The binder covers a patch of beta strands and adjoining loops on copper resistance protein C from Enterobacteriaceae, a surface that mixes hydrophobic side chains with lysines, acidic residues and a histidine. It is a nanobody (VHH), and it meets this patch with its three variable loops, CDR1, CDR2 and CDR3.

Target sequence: MRHLTHQYPAANAQVTAAPQAITLNFSEGVETGFSGAKITGPKNENIKTLPAKRNEQDQKQLIVPLADSLKPGTYTVDWHVVSVDGHKTKGHYTFSVK

Starting nanobody sequence: EVKLVESGGGLVQPGGSLRLSCAASGSTIIIYDLGWYRQTPGKQRDLVADINLLGITNYGDSVKGRFTISRDNTKNTVYLQMNSLKPEDTAVYYCYGETLWFNEYWGQGTQVTVSS

Folding the sequences together gives this model.
């Protein structure tokens, strides 16, 4: 019930334009104070992000803004979320930038 | 690193009560779930009770109505009030903590013995 429904960039996607943010959509509303993501770059470097926030028009969407443009390569997103009912979930996926 | 320290175990007669405490210390890591498991020799650890940072509780079926878990988030301390104790409650009770990233931490355990 509490799970990731879709994300941008999508899992296993190759995007040609570097995204300005990672977005994560869930089946339930999210608690931003206990939810977030870590992004690992192609050289195993930590990718700097700005504080995660909830979309004011869609309380099921967590937005993780990126501090800098992503270079070409494969990125790993590790995420954790607490839903508004207090349950927690985690997961991971990858995407690539051309 | 997170360290969990239990206290409050001991010997008690059937029908009696004990209160366990567990303090979490040592790190800035958020411990979302805190609680208690118990184990008798030769068996797996079983959930007794847990409570998250939002105050939501879960209880094992055998302790519902007799045990009450509570948490003081300002002290990172969890308490288990055990009432109406039975010989079947005899076990080592372990404090358990789980982070927002599902990393698990365990205390050293405290013996609870219910016997006449």
């Amino acid at each position: 019930m509490r799970h990731l429904t879709h994300q941008y960039p999508a899992a296993n996607a190759q995007v040609t334009a570097a995204p300005q943010a990672i977005t994560l959509n869930f089946s339930e509303g999210v608690e931003t104070g206990f939810s977030g993501a870590k992004i690992t770059g192609p050289k195993n470097e930590n990718i700097k992000t700005l504080p995660a926030k909830r979309n004011e028009q869609d309380q099921k969407q967590l937005i993780v803004p990126l501090a800098d443009s992503l270079k070409p390569g494969t990125y790993t997103v590790d995420w954790h979320v607490v839903s508004v009912d207090g349950h927690k979930t985690k997961g991971h996926y990858t995407f690539s930038v051309k | 690193e997170v360290k969990l320290v239990e206290s409050g175990g001991g010997l008690v007669q059937p029908g009696g009560s004990l209160r366990l405490s567990c303090a979490a210390s040592g790190s800035t890591i958020i411990i979302y779930d805190l609680g208690w498991y118990r184990q008798t020799p030769g068996k797996q650890r079983d959930l007794v009770a847990d409570i998250n940072l939002l105050g939501i509780t879960n209880y094992g079926d055998s302790v519902k109505g007799r045990f009450t878990i509570s948490r003081d988030n300002t002290k990172n301390t969890v308490y288990l009030q055990m009432n109406s104790l039975k010989p079947e409650d005899t076990a080592v009770y372990y404090c358990y903590g789980e982070t927002l990233w599902f990393n698990e931490y365990w205390g050293q355990g405290t013996q609870v013995t219910v016997s006449s």

All structures and effects on binding here are computational predictions, not measurements. Residues are numbered sequentially along each chain, without an antibody numbering scheme. Every substitution is in the binder, and each trial is made on, and compared with, the best design so far.

What happens when W101D puts a small acid in place of the tryptophan in CDR3? The binder's W101 lies against target residues K38, D78, W79 and H80. The variant is predicted to bind more weakly, and tryptophan stays. No reliable model of the complex emerges, but aspartate probably cannot replace the broad, flat surface that the indole ring lays across the strands.

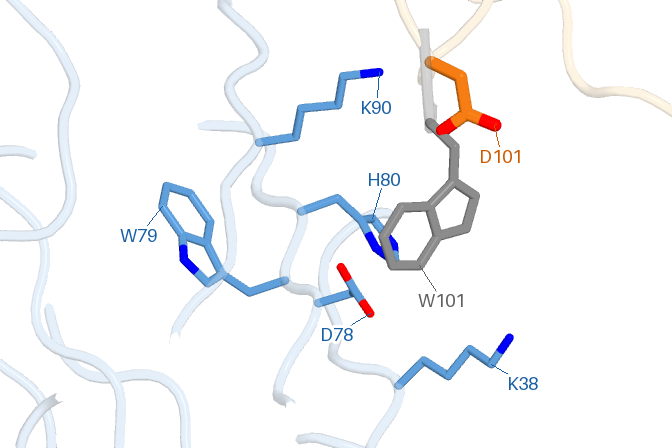
W101D is shown with the old side chain in gray, the new one in orange, and target residues K38, D78, W79, H80 and K90 in blue. Only one of the repeated predictions is pictured each time, with dashes for its possible hydrogen bonds; the text follows the consensus of the predictions, so the two can differ.

How does the design respond to F102G, which removes the next side chain along? The binder's F102 rests on target K88, T89 and K90. Predicted affinity falls, so the substitution is dropped. The variant's placement on the target is uncertain; glycine presumably gives up the ring's packing and may also make the loop more flexible.

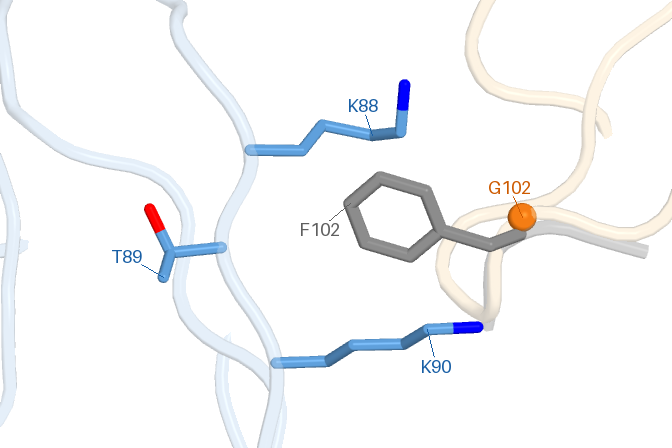
F102G is shown beside target K88, T89 and K90.

What does N103D do further along CDR3? The binder's N103 makes no consistent contact with the target. This variant is predicted to bind more tightly and becomes the best design so far. Aspartate makes no consistent contact either, so contacts do not explain the gain. One possibility is a longer-range attraction between the added negative charge and the target's lysines.

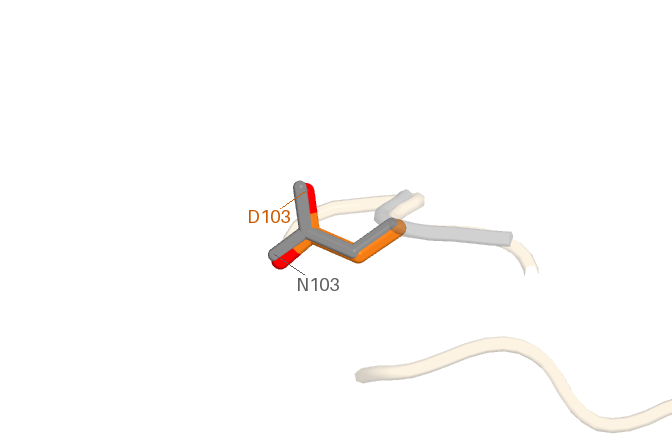
N103D is shown with no target residue near enough to be drawn.

What follows when L100H brings a polar ring into CDR3? The binder's L100 sits against target F34 and H80. The variant scores far below the best design so far and is set aside. Its binding geometry cannot be established with confidence. Histidine differs from leucine in both shape and polarity, and either difference could spoil the fit against these target rings.

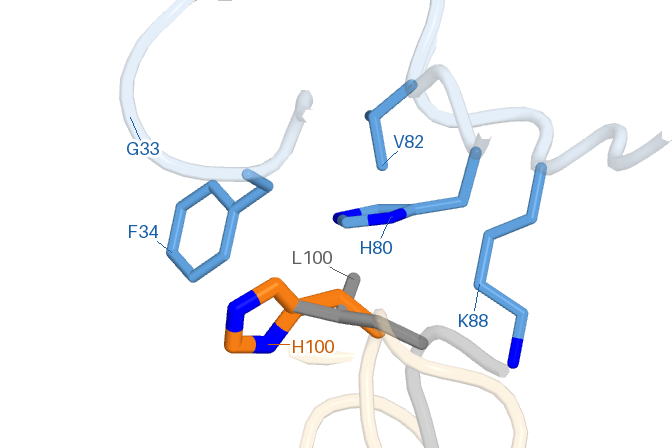
L100H is shown among target G33, F34, H80, V82 and K88.

How does L53F, a larger hydrophobic residue in CDR2, fare? The binder's L53 touches target F34. The substitution is predicted to be deleterious and is not kept. Phenylalanine still touches target F34, so no lost partner accounts for the result. The bigger, stiffer side chain may crowd this part of the interface.

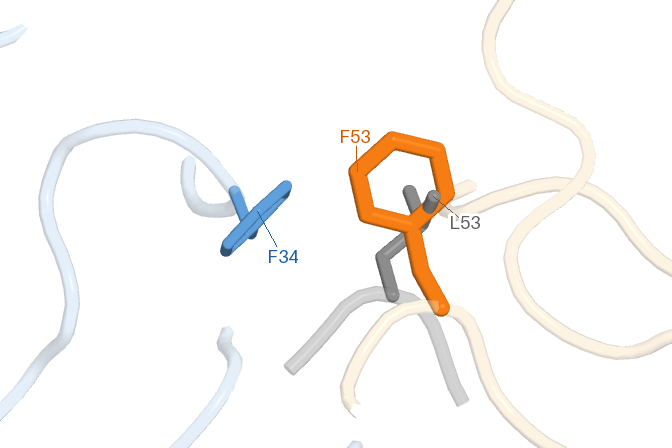
L53F is shown next to target F34.

What is the effect of a small polar residue in CDR3, L100S? The leucine it replaces contacts target F34 and H80. Predicted affinity falls, and leucine is retained. There is no dependable picture of where serine would sit. Taken with the histidine trial, the result suggests that this position needs a nonpolar side chain of about leucine's shape.

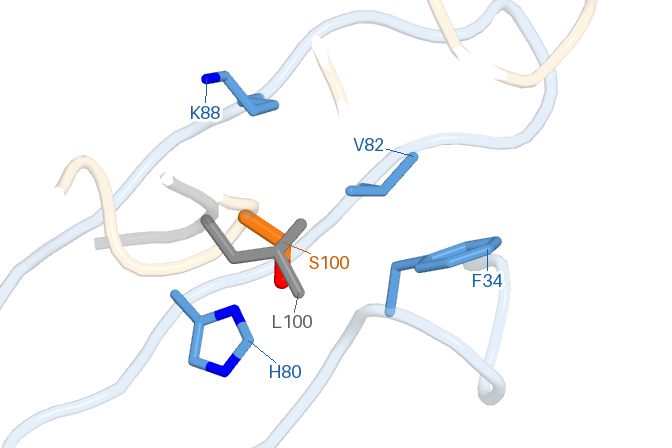
L100S is shown with target F34, H80, V82 and K88.

What if L53G takes the CDR2 side chain away altogether? The binder's leucine leans on target F34. Predicted affinity rises, and L53G is carried forward alongside N103D. Glycine only grazes target F34, so the gain comes despite less contact at this position. Since phenylalanine has the opposite effect, a plausible reading is that less bulk, or a freer backbone, lets the neighboring residues settle better.

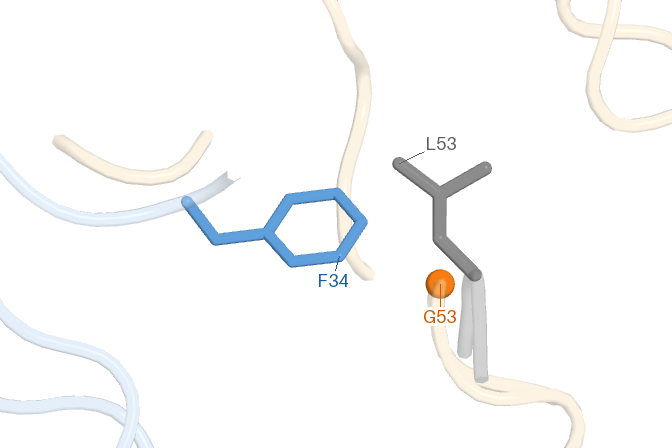
L53G is shown beside target F34.

How does I30M, a longer and more flexible side chain in CDR1, affect the design? The binder's I30 makes only glancing contact with target F34. The substitution is predicted to be neutral, and isoleucine stays. Methionine does lie more fully against target F34, but the cost of ordering its flexible chain may cancel any benefit.

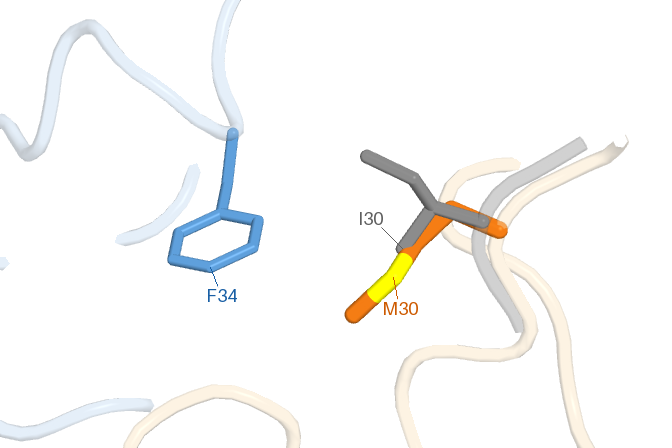
I30M is shown near target F34.

What comes of W101Q, which exchanges the indole for an amide? In the best design so far, W101 covers target K38, D78, W79 and H80, and its backbone forms a hydrogen bond to target K90. The variant is predicted to bind much more weakly and is discarded. Glutamine keeps the backbone bond and adds a hydrogen bond to target H80, but loses the packing. The new polar contact appears to be poor compensation for the buried ring surface.

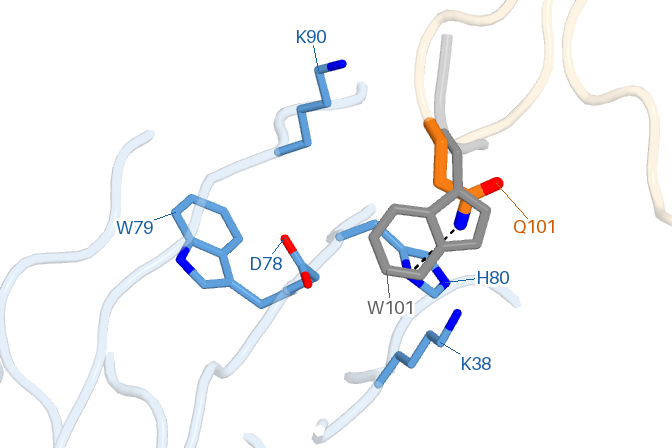
W101Q is shown against target K38, D78, W79, H80 and K90.

And what of W101F, which offers a smaller aromatic ring? The tryptophan spans target K38, D78, W79 and H80, with its backbone bonded to target K90. This variant scores below the best design so far and is not adopted. Phenylalanine retains the backbone bond but packs against target H80 alone. Elsewhere, the binder's Y32 and L54 gain contact with target G86, apparently too little to offset the ring's shorter reach.

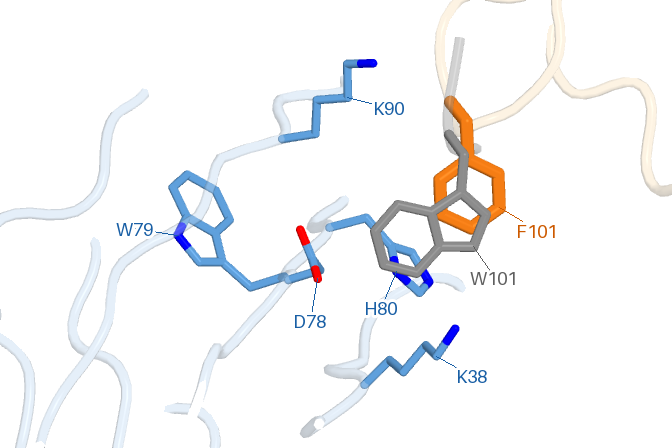
W101F is shown with target K38, D78, W79, H80 and K90.

What does Y32T do by putting a short hydroxyl-bearing residue in CDR1? The binder's Y32 nestles against target F34, V82 and K88 and forms a hydrogen bond to the backbone of target G86. Predicted affinity falls sharply, so tyrosine remains. The complex cannot be modelled with confidence, but threonine is probably too short to supply the same packing or reach the same hydrogen-bond partner.

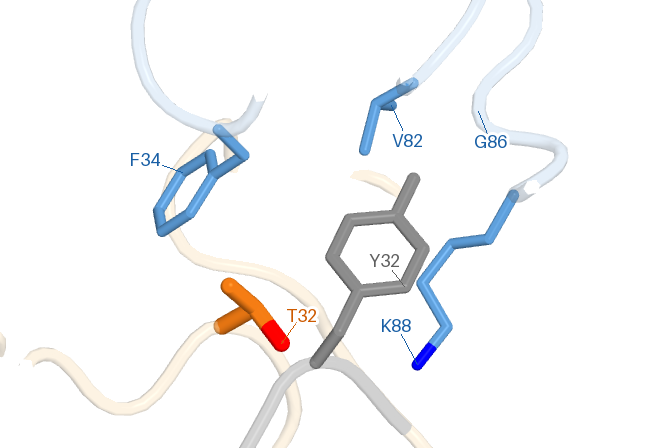
Y32T is shown among target F34, V82, G86 and K88.

How does the same amino acid fare at another CDR1 position, as I30T? The isoleucine just brushes target F34. The variant scores about level with the best design so far, which stays unchanged. Threonine makes fuller contact with target F34, as methionine does. With neither altering the prediction appreciably, this position seems tolerant, and closer contact here seems worth little.

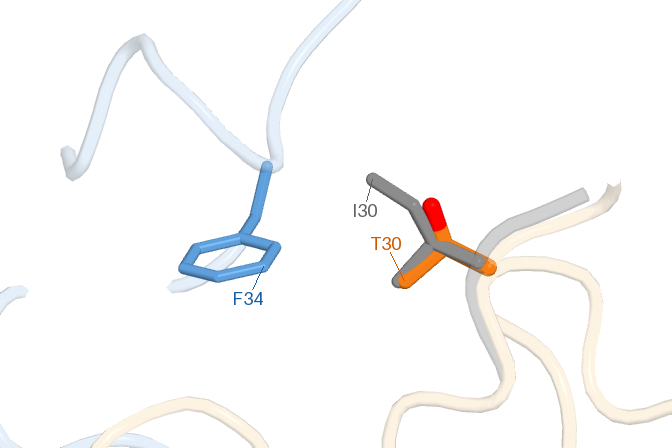
I30T is shown next to target F34.

What happens when Y32H trades one ring for another? The tyrosine contacts target F34, V82 and K88 and is hydrogen-bonded to the backbone of target G86. The substitution is predicted to be strongly deleterious and is rejected. No trustworthy arrangement is found for the variant. Histidine is aromatic and can form hydrogen bonds, but its smaller, more polar ring likely cannot cover the same span.

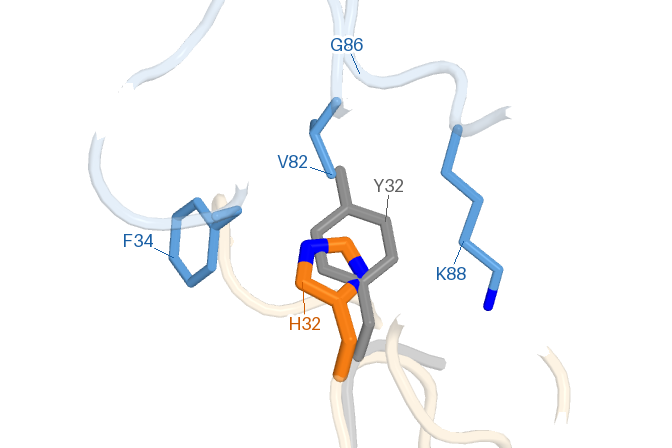
Y32H is shown with target F34, V82, G86 and K88.

What does T99D do by adding a negative charge to CDR3? The binder's T99 has only marginal contact with target K88. The variant scores above the best design so far, so T99D joins L53G and N103D. Aspartate's contact with target K88 is also marginal, and no new salt bridge appears. Attraction to that lysine from a distance, or an effect on the loop's shape, might account for the gain.

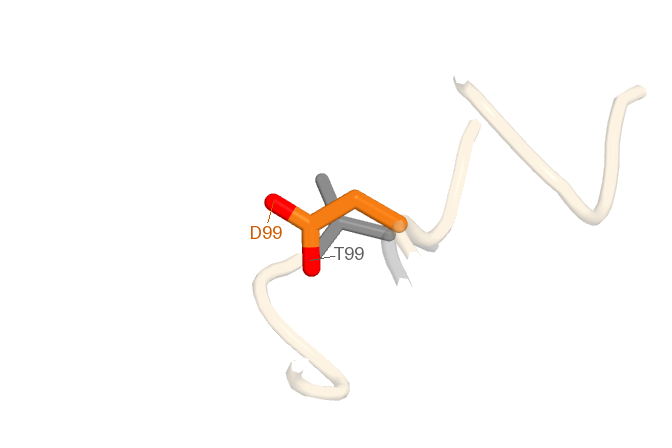
T99D is shown with no target residue within drawing distance.

How does a flexible hydrophobic chain perform in CDR1, as Y32M? The tyrosine lies against target F34, V82 and K88 while bonding to the backbone of target G86. The variant is predicted to bind far more weakly and is left behind. Its contacts cannot be reliably assigned. Together with threonine and histidine, methionine suggests that a hydroxyl, a ring or hydrophobicity alone falls short of tyrosine's combination.

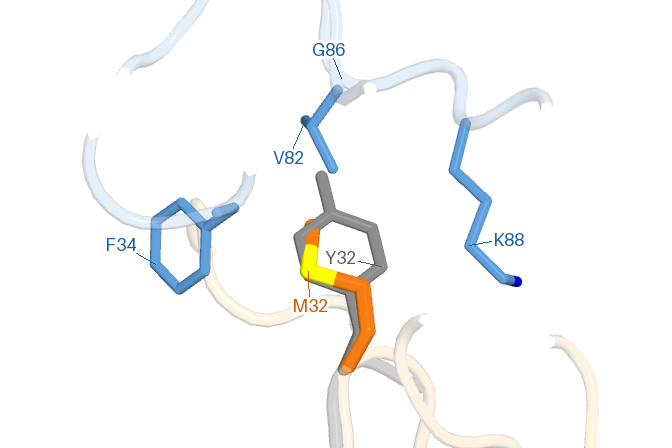
Y32M is shown beside target F34, V82, G86 and K88.

What results from W101R, which introduces a long, positively charged side chain? The tryptophan rests on target K38, D78, W79 and H80 and has a backbone hydrogen bond to target K90. Predicted affinity falls steeply, and tryptophan is kept. Arginine preserves only the backbone bond. The binder's L100 gains contact with target K88, while its L54 loses contact with target E31. Lost ring packing is again the likely cause, perhaps compounded by repulsion from nearby target lysines.

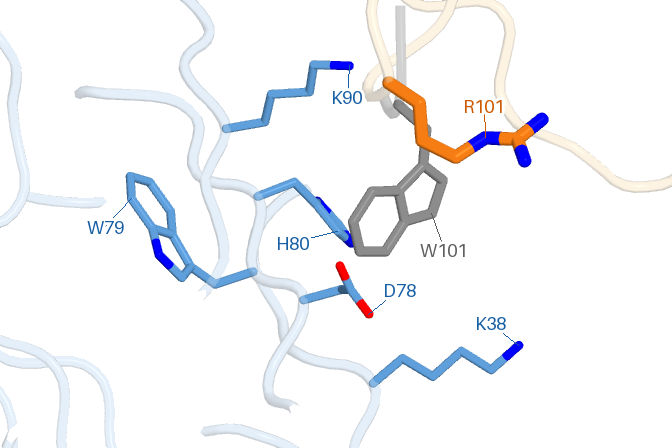
W101R is shown against target K38, D78, W79, H80 and K90.

What if D99W replaces the recently added acid with a large aromatic residue? The binder's D99 scarcely reaches target K88. The variant scores far below the best design so far, and aspartate stays. The predicted complex is too uncertain to reveal why. Losing the charge could contribute, and the indole's bulk could distort the loop that presents the binder's L100, W101 and F102.

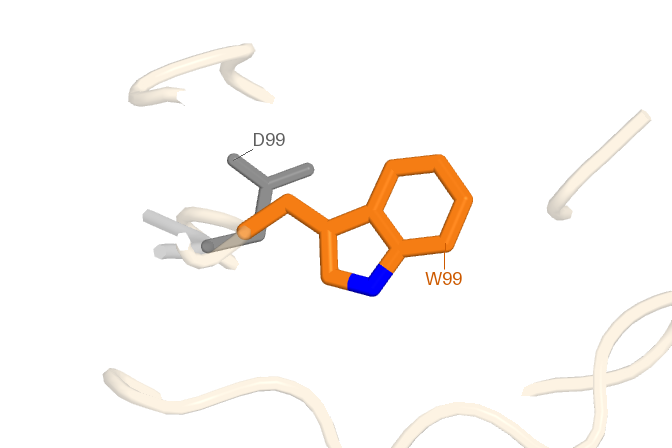
D99W is shown with no target residue close enough to appear.

How does L54H play out in CDR2? The binder's L54 lies against target E31, F34 and G86. The substitution is predicted to be strongly deleterious, so leucine is retained. Histidine touches the same target residues, which leaves the result unexplained by contacts alone. Burying a polar ring without a compensating hydrogen bond may be costly here.

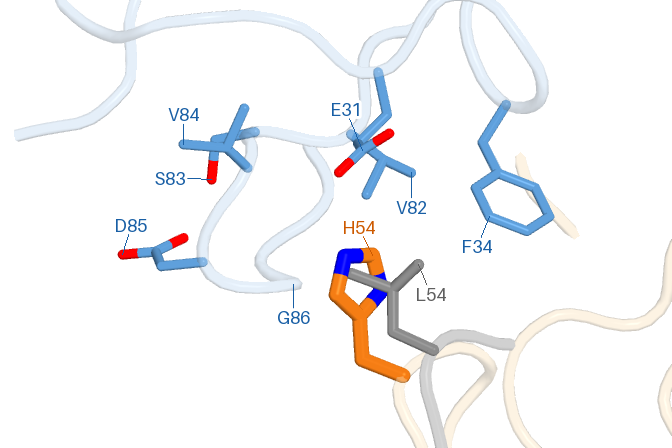
L54H is shown with target E31, F34 and the stretch from V82 to G86.

What does W101F do now that the design also carries T99D? The tryptophan still covers target K38, D78, W79 and H80, with a backbone hydrogen bond to target K90. The variant is predicted to bind much more weakly and is not kept. Phenylalanine touches target H80 and K90, but the other packing and the backbone bond are gone. Losing that bond may help explain why the penalty is larger than in the earlier W101F trial.

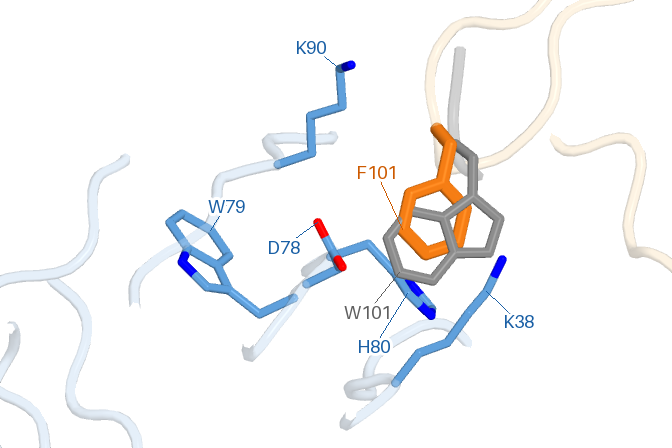
W101F is shown beside target K38, D78, W79, H80 and K90.

The best design overall carries L53G/T99D/N103D. It is predicted to bind far more tightly than the starting nanobody, although confidence in its modelled interface is only moderate.

Final nanobody sequence: EVKLVESGGGLVQPGGSLRLSCAASGSTIIIYDLGWYRQTPGKQRDLVADINGLGITNYGDSVKGRFTISRDNTKNTVYLQMNSLKPEDTAVYYCYGEDLWFDEYWGQGTQVTVSS

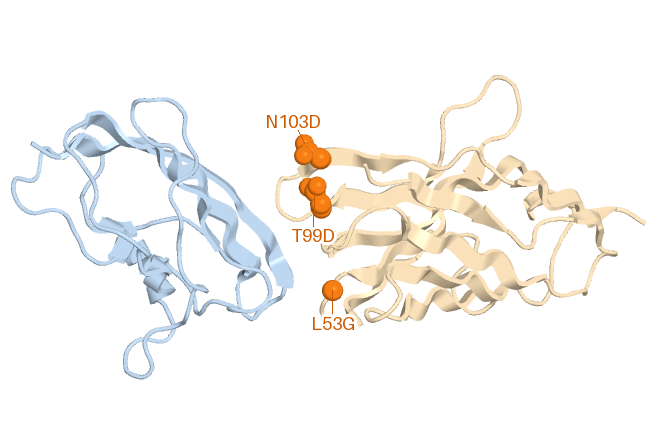
The whole final complex is shown with the target in pale blue, the binder in pale orange, and the side chains that differ from the start as orange spheres.

What, then, does this target want from a binder? The predictions favor large aromatic and nonpolar side chains laid across its strands. In CDR3, that means tryptophan at 101 over target K38, D78, W79 and H80, leucine at 100 against target F34 and H80, and phenylalanine at 102 along target K88 to K90. In the other loops, they favor tyrosine at 32, which both packs and bonds to the backbone of target G86, and leucine at 54 against target E31, F34 and G86. The binder's D33 and E98 form modelled salt bridges with target K88, though no trial tests them.

Around this core, the predictions favor glycine at binder position 53 and aspartate at 99 and 103, all with little or no direct contact, while position 30 accepts isoleucine, methionine or threonine about equally. They argue against added bulk at 53 or 99, against polar replacements for the leucines at 54 and 100, and against giving up the aromatic residues at 32, 101 and 102. At 32 and 101, even a smaller ring is predicted to weaken binding.